Substitutions in a minibinder against a DUF4440 domain-containing protein

The target was a DUF4440 domain-containing protein from Micromonosporaceae.

Target sequence: MPSSAPAAPATSSAPTPPTPSSGAQAATALDAYRGMWRAYVGASRIPDPQHADLARYTQGDALKVFVDGLTSMQRDGLVGQGDVTLHPKVTTVRPNASPPTVDIKDCVDTSKTRLVKKDGSPYKDTPGGRQSAKASVSRLDDGTWKVTSFALQSAGTC

Starting binder sequence: SSFFLFSFFFYFLRSVINRLGSSVNFEDFKSIGDLKDYLAERTDNKEDAEALKRYAKQYRRLFDD

All structures and binding outcomes here are predictions from modeled complexes, not measurements.

Trial 1. Glu47Lys reversed a charge in the binder's third helix, where the glutamate had formed a salt bridge with the target's Arg75. The variant was predicted to bind about as well as the starting design, which remained the baseline. The lysine found no lasting partner. The bridge was probably dispensable, perhaps because the binder's neighboring Asp48 also paired with Arg75.

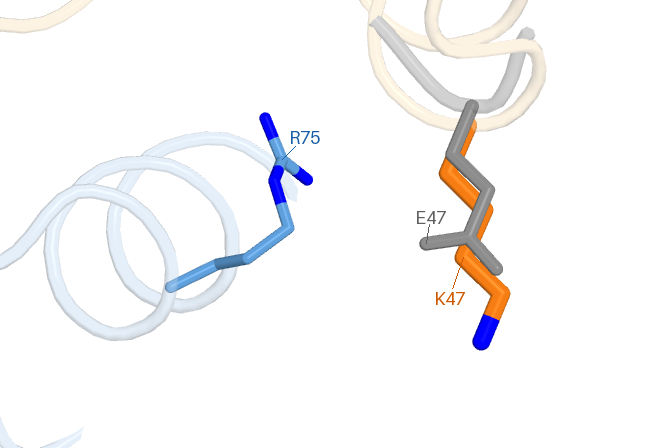
Glu47Lys beside the target's Arg75, with the old side chain in gray, the new one in orange and target residues in blue. Throughout, dashed lines are the polar contacts of just the one model drawn; the description keeps to bonds found in a majority of the models.

Trial 2. Phe4Asn replaced a residue in the binder's N-terminal loop that had only grazed the target's Ser154. Built from the baseline, this variant was the stronger predicted binder and became the new baseline. The pose shifted, and Asn4 made a backbone hydrogen bond to Ser154 and packed against the target's Ala155. Trading an underused hydrophobic ring for a small polar residue may have let the loop settle against this edge of the target.

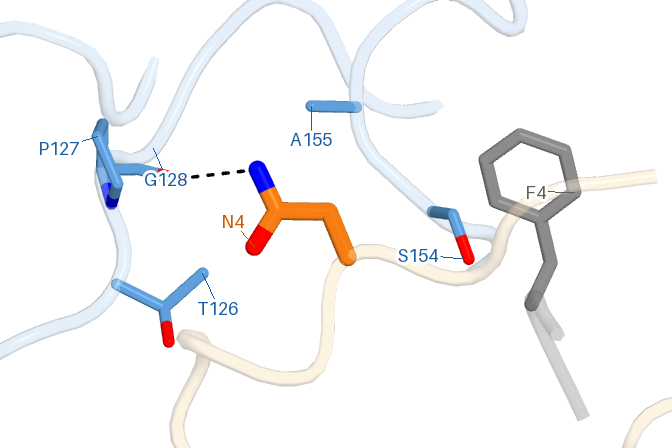
Phe4Asn near the target's Ser154 and Ala155, with the old binder laid onto the new pose.

Trial 3. Arg54Lys kept the positive charge at a third-helix position that had packed against the target's Asp61 and Lys64 and formed a salt bridge with its Asp68. With lysine present, the predicted hold loosened, and the baseline stood. The variant could not be placed reliably on the target. Charge alone was apparently insufficient, and arginine's longer reach and broad guanidinium group may have mattered between the aspartates.

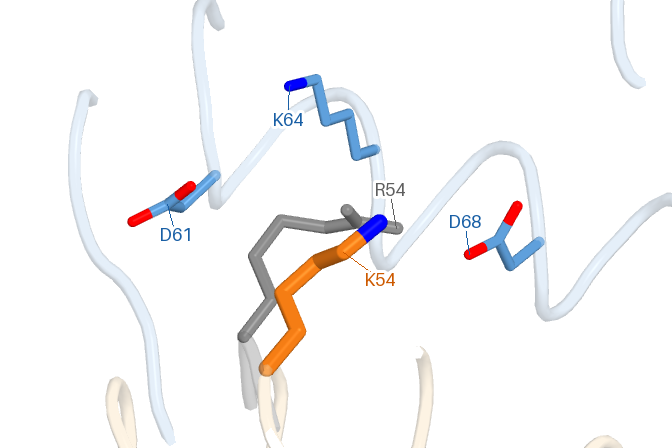
Arg54Lys among the target's Asp61, Lys64 and Asp68.

Trial 4. Phe6Ile and Phe12Tyr came together. The binder's Phe6 had rested on the target's Thr126–Gly128 loop, and its Phe12, in the first helix, on the target's Asp68 and Ser72. Predicted affinity fell relative to the baseline, so neither was kept. In a shifted pose, Ile6 only brushed the target's Ser154, while Tyr12 kept the old contacts and added Gly69. The binder's Phe10 also came away from the target's Gln153 and Ser154. Disturbed loop packing was a possible cause, but the substitutions could not be judged separately.

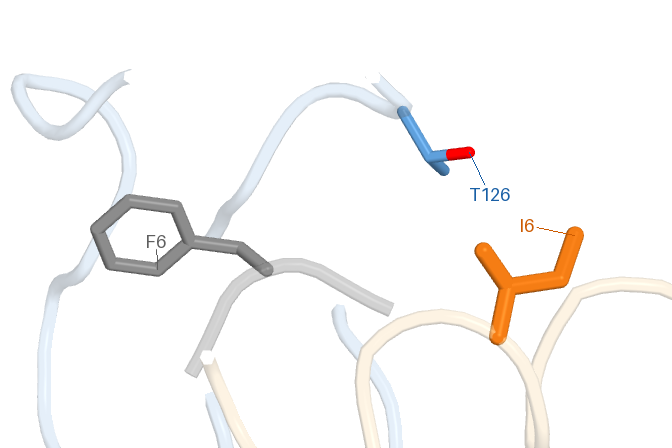
Phe6Ile near the target's Thr126, with the old binder laid onto the new pose.

Trial 5. Phe6Gly, Phe8Asn, Phe9Pro and Tyr55Arg were combined. In the binder's loop, Phe6 had touched the target's Thr126–Gly128, Phe8 its Tyr40, and Phe9 its Val65, Phe150 and Leu152. The binder's Tyr55, in the third helix, had packed on Val65 and hydrogen-bonded to the Leu152 backbone. The upshot was better predicted binding, and all four entered the baseline.

Gly6 scarcely reached Thr126, Asn8 stayed on Tyr40, Pro9 kept Leu152, and Arg55 both packed on Val65 and hydrogen-bonded to its backbone. Flexible glycine and rigid proline may have given the loop a better shape, though no single substitution could be credited.

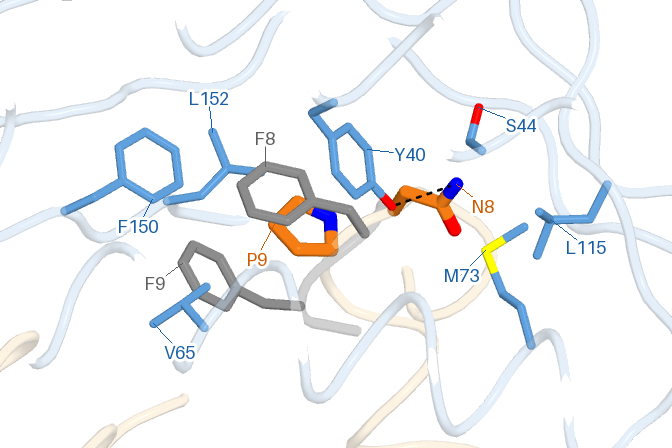
Phe8Asn and Phe9Pro with target residues including Tyr40, Val65, Phe150 and Leu152.

Trial 6. Arg19Leu removed a charge from the binder's first helix that had sat close to the like charge of the target's Arg75. Set against the baseline, the variant was a far weaker predicted binder and was dropped. Leu19 made no stable contact, the pose moved, and the binder's Phe10 left the target's Leu152–Ser154 for Trp37 and Tyr40. Relieving a repulsion might have been expected to help, so the local contacts did not explain the result.

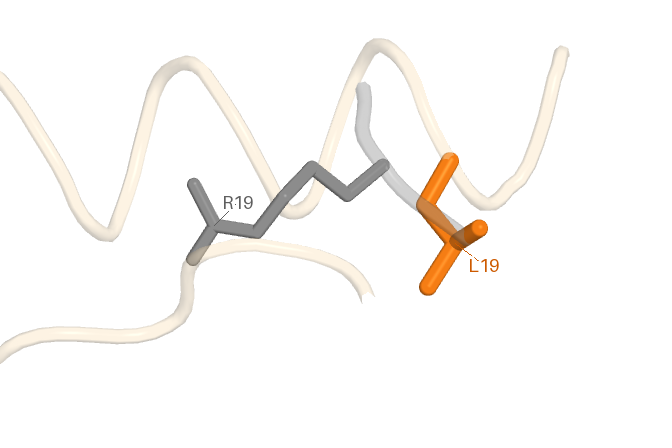
Arg19Leu, with the old binder laid onto the new pose and no target residue close enough to draw.

Trial 7. Ser15Lys lengthened a first-helix side chain that had hydrogen-bonded to the target's Ser72. With this substitution the modeled grip weakened, and the baseline was retained. Lys15 kept that bond and gained a salt bridge to the target's Asp76, but also came near its positive Arg75. Meanwhile the binder's Asn8 lost its packing on the target's Tyr40, and Phe10 lost the target's Gln153 and Ser154. Repulsion and poorer loop packing probably outweighed the new bridge.

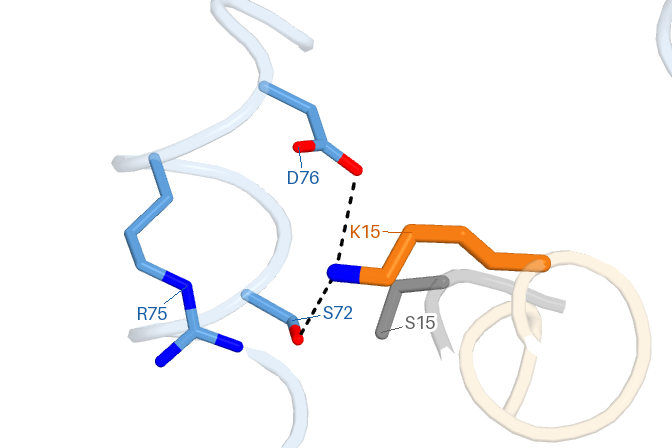
Ser15Lys beside the target's Ser72, Arg75 and Asp76.

Trial 8. Ser7Gly removed a small side chain from the binder's loop, where it had made only glancing contact with the target's Gly128. Predicted affinity rose greatly, and the variant became the baseline. Gly7 lay lightly against the target's Thr110, Thr113, Thr126–Gly128 and Gln131, and the binder's Phe10 gained packing on Gln131. Glycine fits tight spaces and adopts backbone angles that other residues resist, which probably let the loop sit closer.

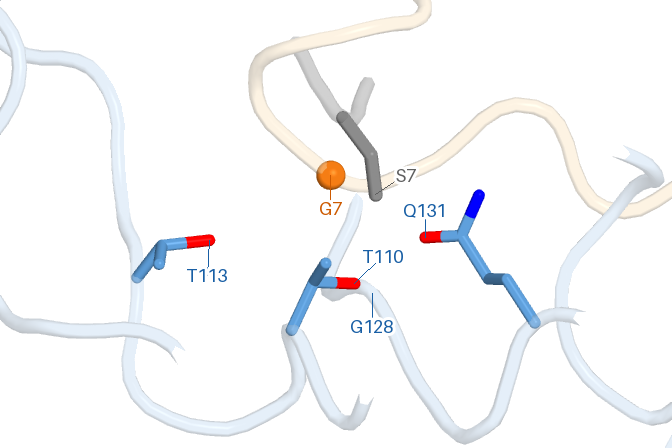
Ser7Gly among the target's Thr110, Thr113, Gly128 and Gln131.

Trial 9. Arg19Gln was paired with Lys36Pro. The binder's Arg19 had been near the target's Arg75, while Lys36, in the second helix, had no consistent target contact. The pair came out binding far worse in the prediction and was discarded. Gln19 just reached the target's Asp76, and Pro36 remained without a partner. The pose shifted, costing the backbone hydrogen bonds from the binder's Asn4 and Asn8 to the target's Ala155 and Tyr40, respectively. Proline may have distorted the helix, but losing Arg19 alone had already been costly in trial 6.

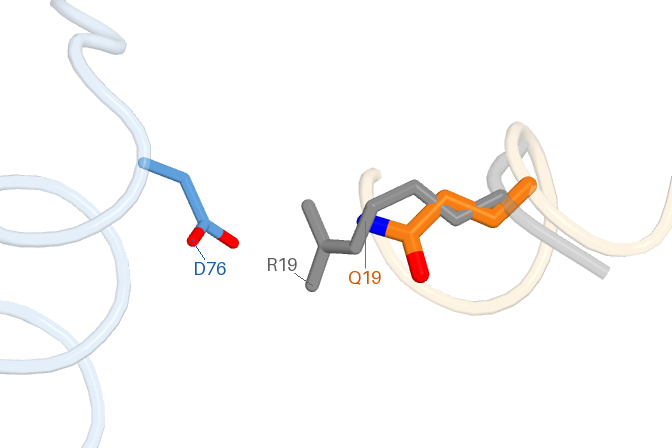
Arg19Gln near the target's Asp76, with the old binder laid onto the new pose.

Trial 10. Tyr59Gln changed a third-helix residue that had packed on the target's Ala151 and hydrogen-bonded to its Gln153. Derived from the baseline, this was by far the weaker predicted binder, and it was not kept. Gln59 only skimmed the target's Ala151–Gln153. Although glutamine can also hydrogen-bond, it probably lacked the reach and flat packing face that tyrosine offered this stretch.

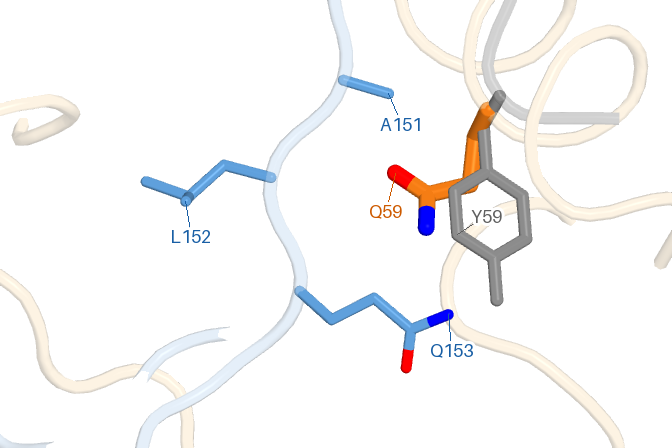
Tyr59Gln beside the target's Ala151, Leu152 and Gln153.

Trial 11. Asn8Ser and Leu62Lys were made together. The binder's Asn8 had packed on the target's Tyr40 and Leu115, with a backbone hydrogen bond to Tyr40. Its Leu62, in the third helix, had rested on the target's Lys134 and Ser149–Ala151. With both substitutions present, the predicted hold loosened sharply, and the baseline stayed. No trustworthy pose emerged. Placing a positive charge in a packed site beside Lys134 was a plausible cause, though shortening Asn8 could also have contributed.

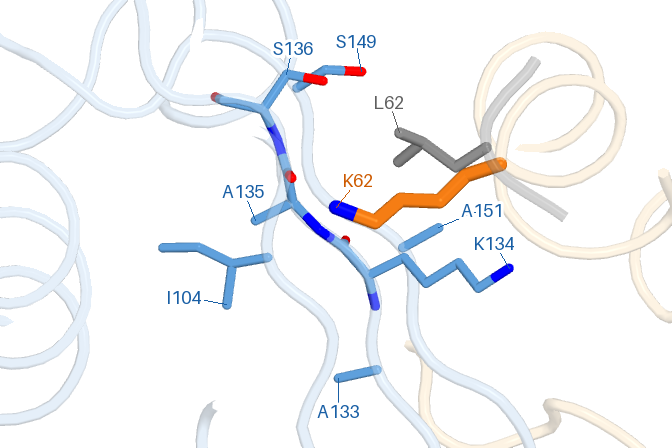
Leu62Lys near the target's Lys134, Ser149 and Ala151, with the variant laid onto the earlier design's pose.

Trial 12. Arg19Ser accompanied Phe63Ile. The binder's Arg19 had neighbored the target's Arg75, and its Phe63, late in the third helix, had spanned the target's Ser132–Lys134, Ala151 and Gln153. Computed affinity fell far below that of the baseline, and both were rejected. Ser19 had no persistent partner, while Ile63 missed Ser132 and Ala133. Either substitution could have been responsible, since the pair removed both an aromatic ring and an arginine already shown to be sensitive.

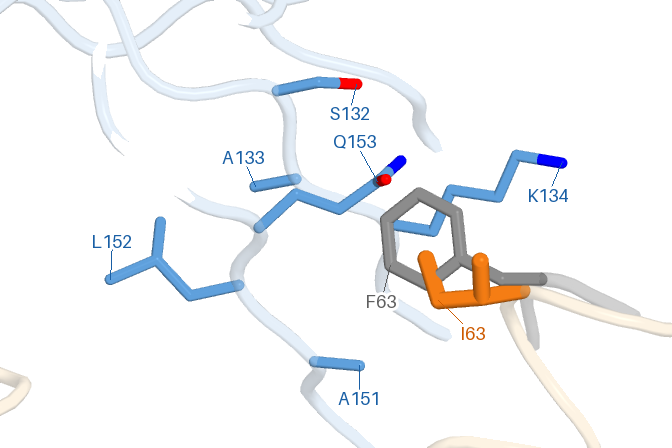
Phe63Ile against the target's Ser132–Lys134 and Ala151–Gln153.

Trial 13. Phe63Leu altered only the binder's ring lying across the target's Ser132–Lys134, Ala151 and Gln153. The result was much worse predicted binding, leaving the baseline unchanged. Like isoleucine, leucine failed to reach Ser132 and Ala133, and the binder's nearby Tyr59 lost its contacts with Ala151 and Gln153. Hydrophobicity was apparently not enough here. A broad, flat ring probably both covered the target's strands and supported Tyr59.

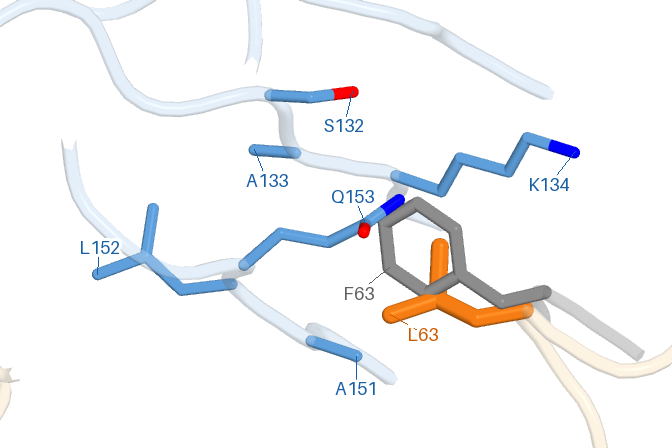
Phe63Leu against the target's Ser132–Lys134 and Ala151–Gln153.

Trial 14. Phe10Pro changed the binder's loop just before the first helix, where the ring had packed on the target's Gln131 and Leu152–Ser154. Compared with the baseline it was built from, the variant was a much weaker predicted binder and was set aside. Pro10 had no regular contact, and in the altered pose the binder's Asn4 and Asn8 again lost their backbone hydrogen bonds. A second proline directly after Pro9 probably constrained the loop too much while offering little reach toward Leu152.

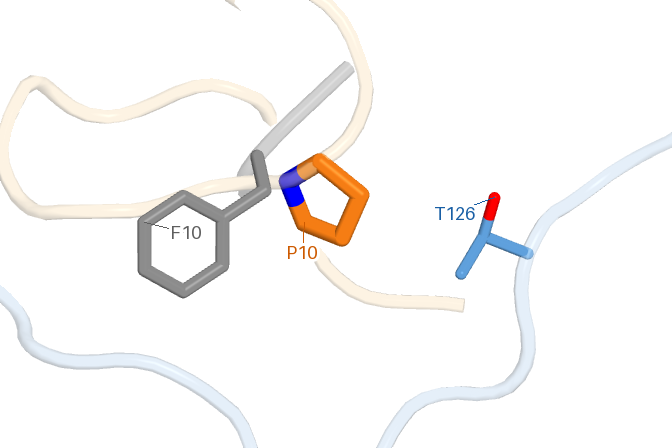
Phe10Pro near the target's Thr126, with the old binder laid onto the new pose.

Trial 15. Phe63Ala reduced the binder's side chain over the target's Ser132–Lys134, Ala151 and Gln153 to a methyl group. With alanine there, the modeled hold slackened greatly, and the baseline was kept. The prediction gave no dependable placement. This fitted the inference from leucine that the site needed a large packing surface.

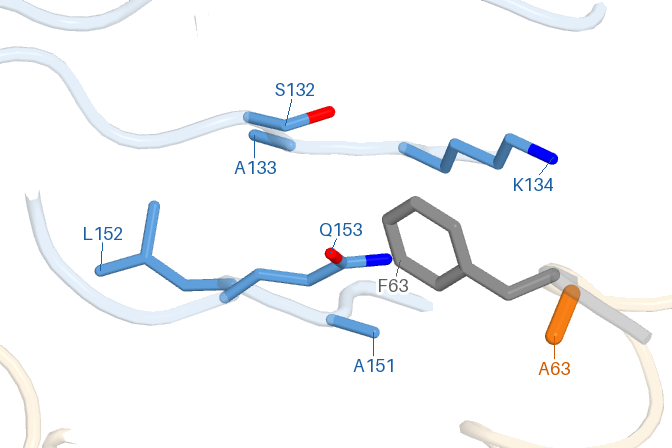
Phe63Ala beside the target's Ser132–Lys134 and Ala151–Gln153.

Trial 16. Phe10Leu was combined with Gln58Leu. The binder's Phe10 had touched the target's Gln131 and Leu152–Ser154. Its Gln58, in the third helix, had packed on the target's Asp61, Ser149 and Phe150, hydrogen-bonding to Ser149 and the Phe150 backbone. Predicted affinity rose, and both substitutions joined the baseline.

Leu10 retained only Leu152, while Leu58 packed on Asp61 and Ser149 without the hydrogen bonds. The binder's Ala51 gained packing on the target's Asp68, and its Arg54 gained a salt bridge to Asp61. The third helix may have seated better, although neither leucine was tested alone.

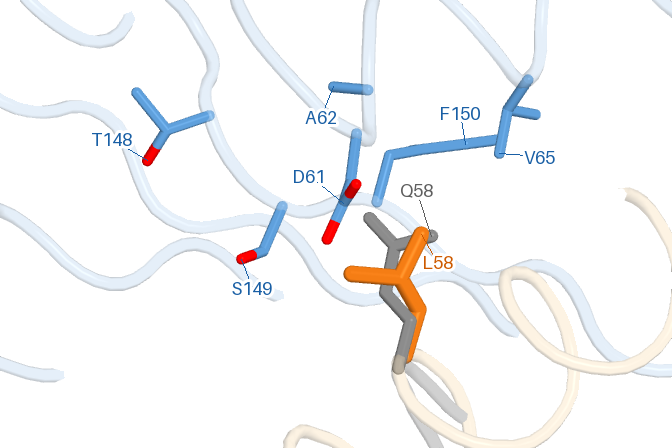
Gln58Leu among target residues including Asp61, Val65, Ser149 and Phe150.

Trial 17. Asp48Glu and Phe63Thr were introduced together in the third helix. The binder's Asp48 had formed a salt bridge with the target's Arg75, and its Phe63 had covered the target's Ser132–Lys134, Ala151 and Gln153. The pair was predicted to bind far worse, and neither was carried forward. No convincing pose was found. Given the other substitutions at position 63, losing the ring was the likelier cause, but the longer glutamate could not be cleared.

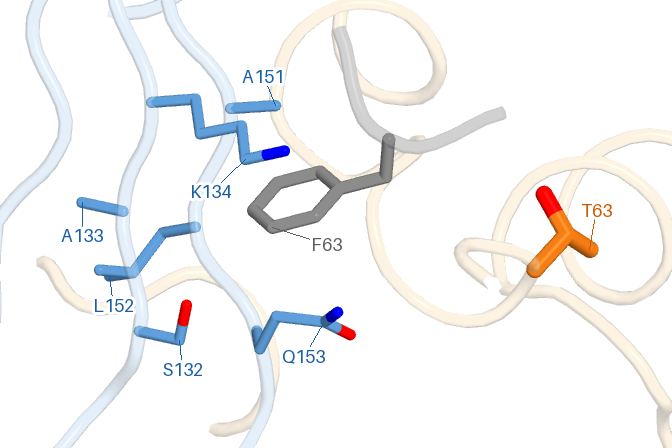
Phe63Thr near the target's Ser132–Lys134 and Ala151–Gln153, with the variant laid onto the earlier design's pose.

The best design overall came from trial 16. It carried Phe4Asn, Phe6Gly, Ser7Gly, Phe8Asn, Phe9Pro, Phe10Leu, Tyr55Arg and Gln58Leu, and was predicted to bind far better than the starting design, with a confidently modeled interface.

Final binder sequence: SSFNLGGNPLYFLRSVINRLGSSVNFEDFKSIGDLKDYLAERTDNKEDAEALKRRAKLYRRLFDD

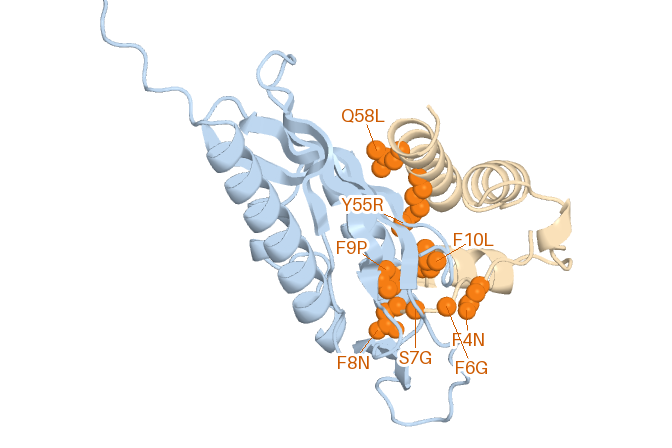
The whole final complex, with the target in pale blue, the binder in pale orange and the side chains that differ from the start as orange spheres.

For this target, the predictions favor a close-fitting N-terminal loop with small residues in place of most of its phenylalanines. Glycine at binder position 7 was the clearest single gain, and in the final model it made a backbone hydrogen bond with the target's Thr126. The binder's Asn4 bonded to the target's Ala155, and Asn8 to its Tyr40 and Thr113, while Pro9 and Leu10 shared the target's Leu152. From the first helix, Tyr11 packed on the target's Met73, Leu78 and Leu115, and Arg14 paired with its Asp125, though neither position was varied.

Along the binder's third helix, the predictions favor Phe63 and Leu62 over the target's strands around Lys134 and Ala151, tyrosine at 59 beside the target's Gln153, and arginine at 54 facing its Asp61 and Asp68. They also favor keeping the binder's Arg19, for reasons its contacts did not reveal. They argue against smaller side chains at 63, glutamine at 59, proline at 10, lysine at 15 or 54 and, less certainly, a positive charge at 62.